# Fitting a nanobody to a DUF4279 domain

This site asks a binder to handle different kinds of chemistry at once. Its strands mix aromatic, polar and acidic side chains, while an adjoining loop and helical stretch offer nonpolar surface beside hydrogen-bonding groups. The target is a DUF4279 domain-containing protein from Bacillota, and the binder is a nanobody. All structures and binding outcomes here are computational predictions, and none comes from an assay.

Target sequence: MSISKIRIDFWLTGDLFEADEVSEILQIEPTKFKRKEEYPLPQTALTSWKLSTKKEECKAVCWQFEKLINLLKGKEGLIIELCEQYELTASFTVVVEMEAGNGPELVLTKDIILFIAAINAEVGFDLYID

Starting nanobody: QVQLVESGGGLVQAGGSLRLSCAASGRTDGIVAMGWFRQAPGKEREFVAVVFWSDGSTDYAHSVKGRFTISRDNAKNTVYLQMNSLKPEDTAVYYCAVARRGPAGPQDYYWGQGTQVTVSS

The two are predicted to dock like this:
């Protein structure tokens, strides 16, 4: 039986904004920044600032979430201000690679839920099931 | 992962017609748009046509407007490119592309392997 692989992406997305301003204010270097103009069809795309965990074998989603939250903790107010000032959306994408019937624990703990709510973020699950 | 399979390319005389097809499979939930790009030898890949999944609206490169028509079959996650009044300048490898929005976060883009279209004079 194989162990699921999990990556979690934290996103700040919007139409146009500068990575340097976000990174400087948060004191975090992003895993990736991509301008909407870099996409083949910019009108369907958003500019994005991404902070990601490494994709790893993991039996529970909350373990990966804790890694991101440890990096973002204490910066909730700054994230809210950035989103208001630059019209950004904050979100998490939970990317899971799993075998059918053998997935990880998909529990979001109370502390994780409170953090997500504190930054007015959405969570999406992107499941790749064999 | 979205897999794209193009078909319908070939050799045709100037003034003729071809119909390209592209079927998407795999993670096909969240498709935002599908379209066609082309690349002639020694040139950069260029936009040809796109159809948006939400409202069915379309857009075309100026060089093909009025001659090419993009359409879709949502049930099959397939797009078609009807190419009429073909010119030698339309000779290129035609690539299908799909924009897919995952749950929360920005869009991803996937490309097919391409199908050759050759227009002889």
């Amino acid at each position: 039986m194989s162990i699921s692989k999990i990556r979690i992406d934290f996103w700040l997305t919007g139409d146009l904004f500068e990575a340097d301003e976000v990174s400087e204010i948060l004191q975090i270097e992003p895993t990736k920044f991509k301008r909407k103009e870099e996409y083949p069809l910019p009108q369907t795309a958003l500019t994005s600032w991404k902070l990601s965990t490494k994709k790893e074998e993991c039996k529970a989603v909350c373990w990966q979430f804790e890694k991101l939250i440890n990096l973002l903790k204490g910066k909730e107010g700054l994230i809210i201000e950035l989103c208001e000032q630059y019209e950004l959306t904050a979100s998490f994408t939970v990317v899971v690679e799993m075998e059918a019937g053998n997935g990880p624990e998909l529990v979001l703990t109370k502390d994780i839920i409170l953090f997500i709510a504190a930054i007015n973020a959405e969570v999406g699950f992107d499941l790749y099931i064999d | 992962q979205v897999q794209l399979v193009e078909s319908g390319g070939g050799l045709v005389q100037a003034g003729g017609s071809l119909r390209l097809s592209c079927a998407a499979s795999g993670r096909t939930d969240g498709i935002v748009a599908m379209g066609w790009f082309r690349q002639a030898p020694g040139k950069e890949r260029e936009f040809v046509a796109v159809v948006f999944w939400s409202d069915g609206s379309t857009d075309y490169a100026h060089s093909v407007k009025g001659r090419f028509t993009i359409s879709r079959d949502n049930a099959k996650n397939t797009v078609y490119l009807q190419m009429n009044s073909l010119k030698p300048e339309d000779t290129a490898v035609y690539y299908c592309a799909v924009a897919r929005r995952g749950p929360a976060g920005p869009q991803d883009y996937y490309w097919g392997q391409g199908t050759q279209v050759t227009v002889s004079s």

Numbering runs sequentially along each chain, without an antibody scheme. Each variant is built on, and compared with, the parent sequence, meaning the best design so far.

## 1. R100L

The binder's Arg100, in CDR3, only grazes target Asp126. Modeling suggests that with R100L the binder retains its affinity, and the parent sequence stays. Leucine makes no lasting contact, and a few interactions shift elsewhere. The arginine's charge apparently contributes little in this background.

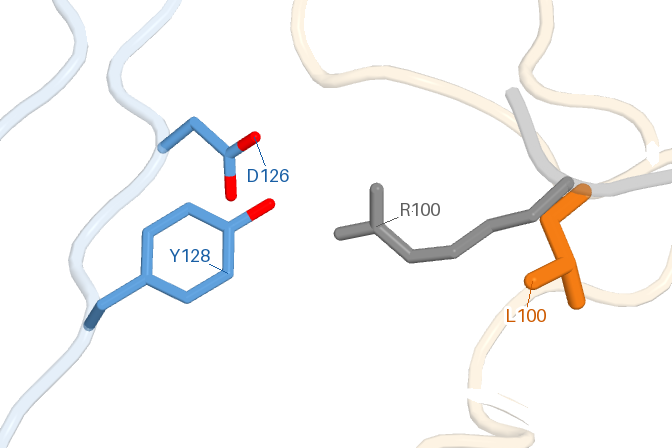
R100L near target Asp126 and Tyr128, with the old side chain gray, the new one orange and target residues blue. In every panel, a dashed line is a polar contact in that particular model; some don't hold up in repeat predictions, and the text doesn't count them.

## 2. Y109W

CDR3 Tyr109 lies against the target's Tyr39, Pro40 and Leu41, and hydrogen-bonds to Thr44 and the Leu41 backbone. Versus the parent sequence, Y109W is predicted to be a far stronger binder, and it is carried forward. Tryptophan gives up those hydrogen bonds but keeps the packing, while binder Gln107 gains contact with Tyr39. The larger ring probably covers this nonpolar loop more fully.

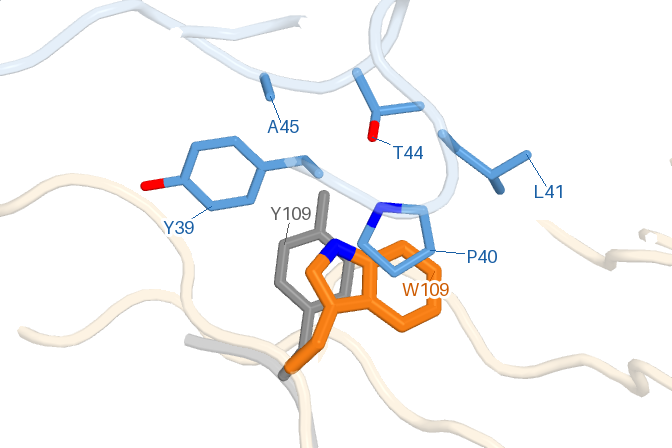
Y109W beside target Tyr39, Pro40, Leu41, Thr44 and Ala45.

## 3. G105T

Gly105 in CDR3 lightly brushes target Trp11 and Thr93. When G105T is introduced, predicted binding declines sharply, and the replacement is dropped. The modeled complex is too uncertain to read contacts from. Threonine, which branches right next to the backbone, may be hard to accommodate here.

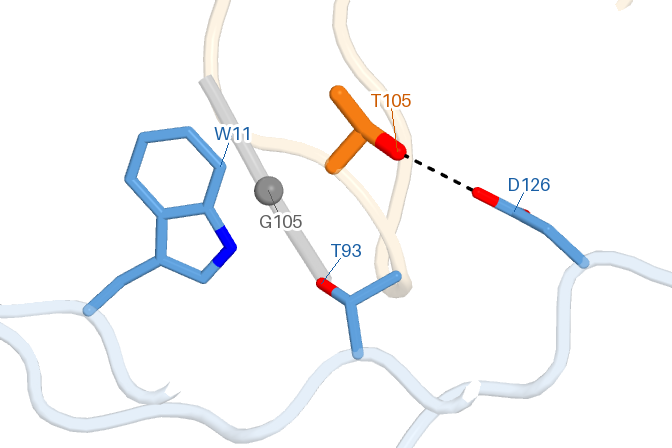
G105T with target Trp11, Thr93 and Asp126.

## 4. D59Y

CDR2 Asp59 has marginal contact with target Gln43. The predicted affinity for D59Y is compromised, so aspartate stays. Tyrosine finds no stable partner, and binder Gln107 loses contact with Tyr39. These changes do not clearly explain the decline.

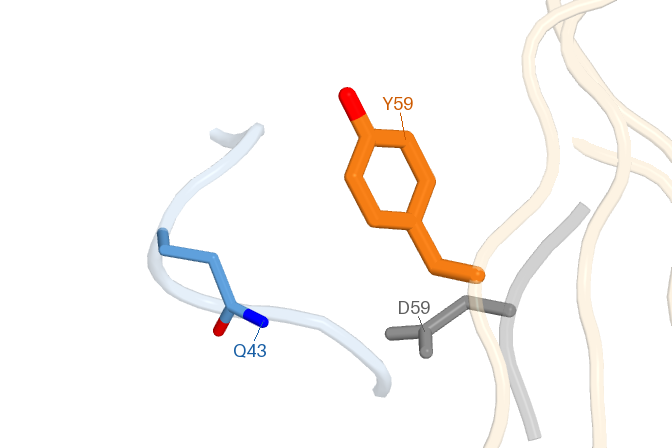
D59Y near target Gln43.

## 5. F52T

Phe52 in CDR2 rests against target Thr44. Computed binding after F52T is weaker, and the parent sequence is kept. Threonine makes no persistent contact, and binder Gln107 again leaves Tyr39. The short side chain probably cannot cover the surface that the ring does.

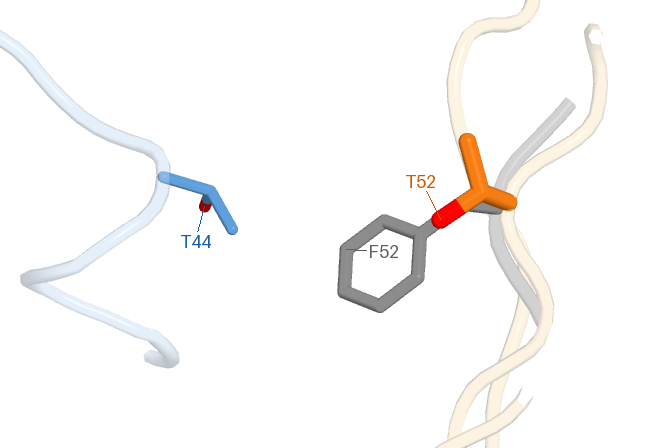
F52T near target Thr44.

## 6. P103K

CDR3 Pro103 sits against target Gly124, Phe125 and Asp126, and its backbone hydrogen-bonds to Thr93. With P103K, expected affinity falls steeply, and the variant is set aside. Lysine still meets Gly124 and Phe125 but forms no salt bridge with Asp126. The Thr93 bond disappears, as does the bond from binder Arg27 to the Leu127 backbone. Proline's rigidity likely holds the loop in position against the strands.

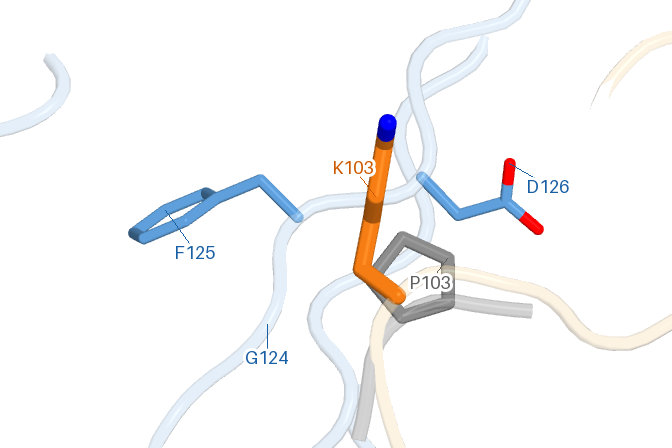
P103K beside target Gly124, Phe125 and Asp126.

## 7. Q107P

Gln107 in CDR3 touches target Tyr39 and hydrogen-bonds to the Thr44 backbone. Modeling suggests that Q107P leaves affinity about the same, so the parent sequence stands. Proline only skims Tyr39, Thr44 and Leu46, while binder Pro106 gains packing against Leu46. That new contact may offset what glutamine provided.

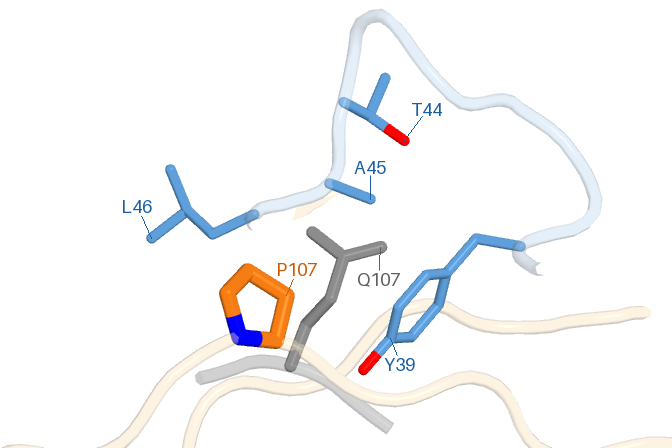
Q107P with target Tyr39, Thr44, Ala45 and Leu46.

## 8. G105V

G105V replaces the CDR3 glycine that brushes target Trp11 and Thr93. Versus the parent sequence, this variant is predicted to bind far more weakly, and it is discarded. Valine presses against both residues, but binder Gln107 loses Tyr39. Like threonine, valine is beta-branched, and it may distort the loop even as it adds local contact.

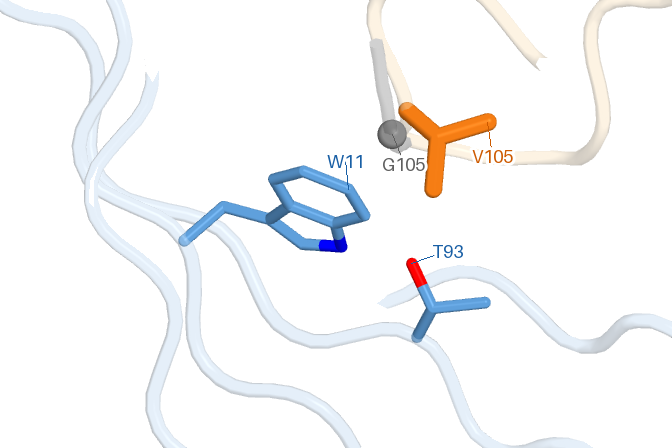
G105V beside target Trp11 and Thr93.

## 9. W109V

The binder's Trp109 covers target Tyr39, Pro40 and Leu41. When W109V is introduced, modeled binding declines greatly, and tryptophan stays. No reliable placement of the binder emerges. Taken with the tyrosine comparison, this suggests that the loop needs a broad ring and that nonpolar character alone is insufficient.

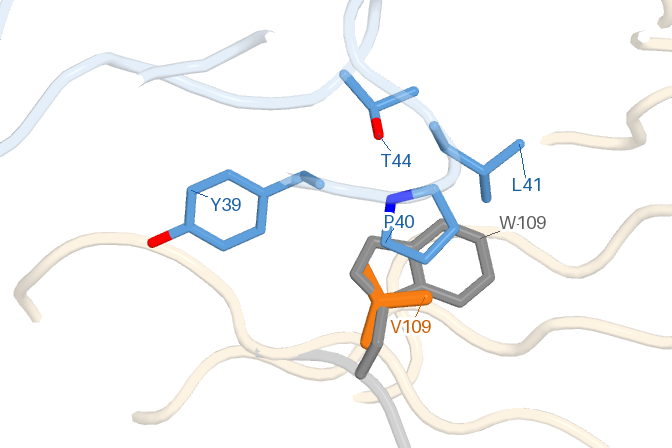
W109V with target Tyr39, Pro40, Leu41 and Thr44.

## 10. R27K

Arg27 in CDR1 forms a salt bridge with target Asp126, hydrogen-bonds to the Leu127 backbone and leans on Tyr128. The predicted affinity for R27K is improved, and this variant becomes the parent sequence. Lysine keeps all the same interactions, so the contacts do not explain the gain. Its more compact charged tip may simply fit better.

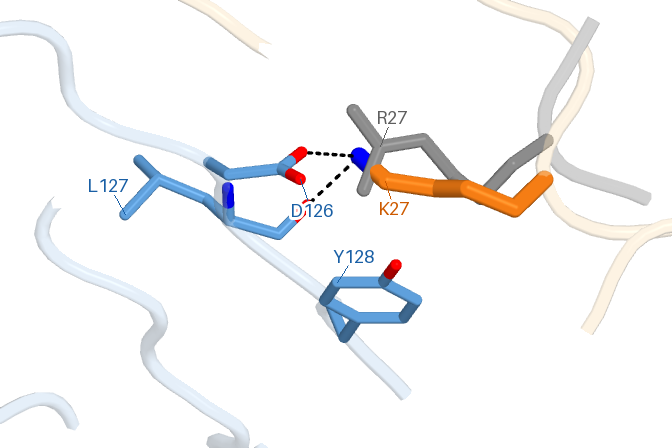
R27K beside target Asp126, Leu127 and Tyr128.

## 11. Q107K

In the current parent sequence, binder Gln107 hydrogen-bonds to the backbone of target Thr44. Computed binding after Q107K is much weaker, and glutamine is retained. The prediction gives no trustworthy complex to inspect. Since proline is tolerated here, the added charge or length is a likelier cause than loss of the hydrogen bond.

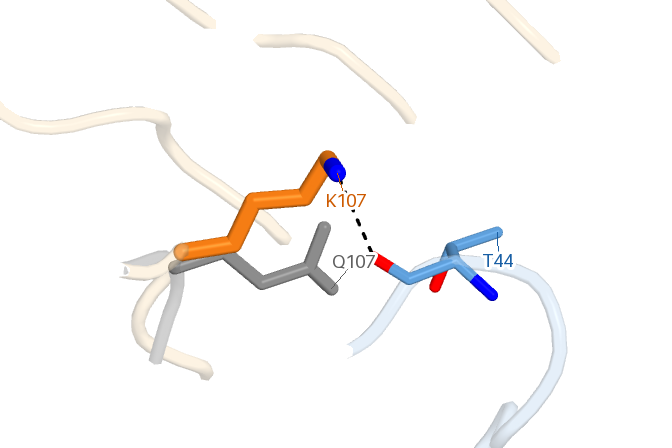
Q107K near target Thr44.

## 12. K27R and D108Y

Binder Lys27 engages target Asp126, Leu127 and Tyr128, while CDR3 Asp108 has no regular partner. With K27R and D108Y together, expected affinity falls, and neither is kept. Arginine preserves the salt bridge and backbone bond but loses the Tyr128 packing, and tyrosine only grazes Trp11. In CDR3, Ala104 loses its backbone bond to target Ser91, and Pro106 leaves Thr13. Undoing R27K plausibly contributes, but the effect of D108Y alone is unknown.

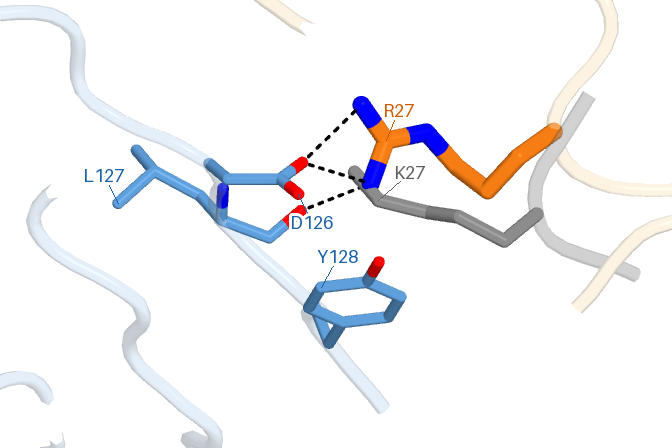
K27R beside target Asp126, Leu127 and Tyr128.

## 13. K27N and F52M

This variant alters binder Lys27, the salt-bridge partner of target Asp126, and Phe52, which rests on Thr44. Modeling suggests that with K27N and F52M the binder loses much of its affinity, so the parent sequence remains. Asparagine hydrogen-bonds to Asp126 and Tyr128 but cannot pair charges. Methionine makes no lasting contact, and framework Phe37 separates from target Leu41. Either replacement, or both, could be responsible.

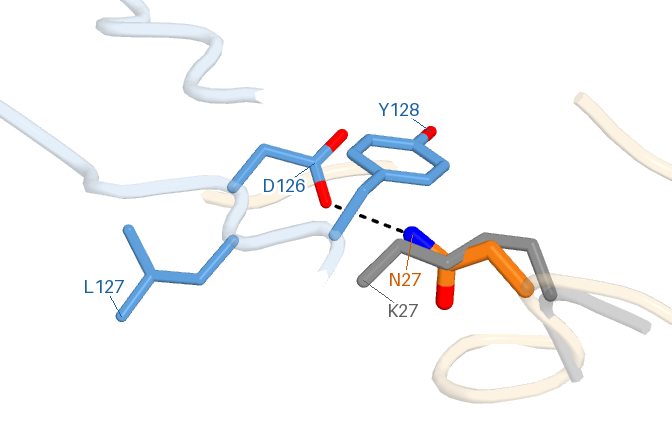
K27N beside target Asp126, Leu127 and Tyr128.

## 14. S54P and G105A

CDR2 Ser54 has no consistent contact with the target, and CDR3 Gly105 brushes Trp11 and Thr93. Versus the parent sequence, the variant with S54P and G105A is predicted to be the stronger binder, and both are carried forward. Pro54 also lacks a target partner, while Ala105 settles against Trp11. A methyl group may fit where branched side chains do not, and proline may stiffen CDR2. Neither is tested alone, so the gain belongs to the pair.

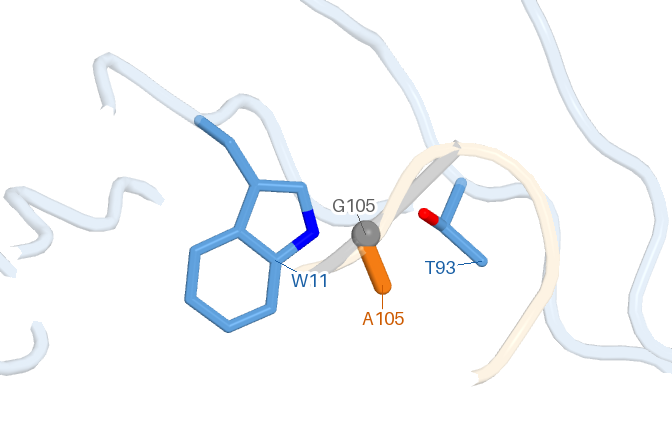
G105A beside target Trp11 and Thr93.

## 15. D108N

The binder's Asp108 now makes glancing contact with target Lys34. When D108N is introduced, predicted binding holds steady, and the parent sequence is unchanged. Asparagine has no stable partner, while binder Arg100 gains a hydrogen bond to Tyr128. The negative charge near Lys34 seems dispensable.

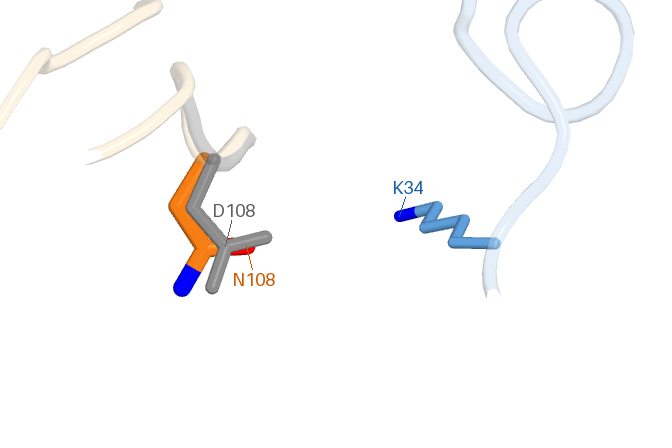
D108N near target Lys34.

## 16. F52L and Q107P

Binder Phe52 rests on target Thr44, while Gln107 touches Tyr39 and Ala45 and hydrogen-bonds to the Thr44 backbone. The predicted affinity for F52L with Q107P is compromised, and both are dropped. Leucine just reaches Thr44, proline skims Tyr39 and Thr44, and binder Phe37 loses Leu41. Q107P alone is neutral in an earlier parent sequence, which casts suspicion on F52L, although the changed background prevents a firm assignment.

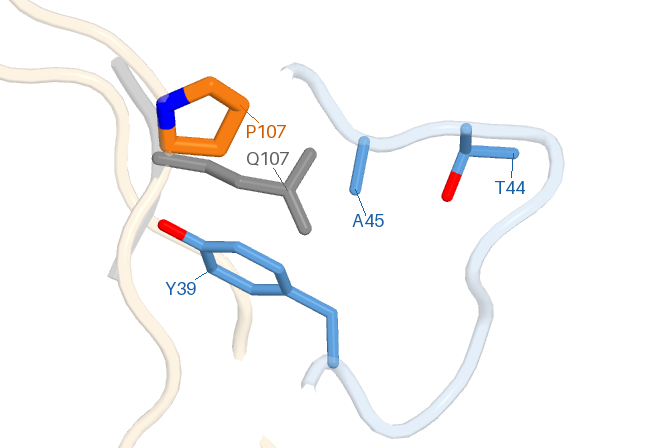
Q107P with target Tyr39, Thr44 and Ala45.

## What the target wants from a binder

The best design is variant 14, which carries R27K, S54P, G105A and Y109W. It is predicted to bind far better than the starting nanobody, and its interface is modeled with confidence.

Final nanobody: QVQLVESGGGLVQAGGSLRLSCAASGKTDGIVAMGWFRQAPGKEREFVAVVFWPDGSTDYAHSVKGRFTISRDNAKNTVYLQMNSLKPEDTAVYYCAVARRGPAAPQDWYWGQGTQVTVSS

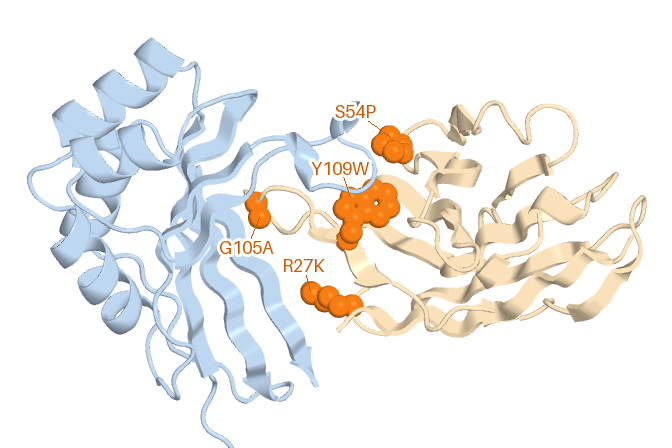
The final complex, with the target pale blue, the binder pale orange and side chains that differ from the start as orange spheres.

The predictions favor broad aromatic cover for the target's Tyr39–Pro40–Leu41 loop. Tryptophan at binder position 109 serves best among the residues tried, flanked by framework Phe37, Phe47 and Trp111 and by CDR2 Val50. Phenylalanine is preferred at position 52, against target Thr44.

Along the strands, they favor a closely fitted CDR3. Binder Pro103 and Ala104 supply backbone hydrogen bonds to the target's Ser91–Thr93 stretch, while Ala105 and Pro106 lie against Trp11. Position 105 should stay small. Target Asp126 is best met by a positive charge at binder position 27, preferably lysine. Binder Arg100 also pairs with Asp126 in the final model, although it is replaceable in the starting design, and position 108 tolerates losing its charge.

The predictions argue against beta-branched residues at 105, lysine at 103 or 107, tyrosine at 59, and exchanging the rings at 52 and 109 for small side chains.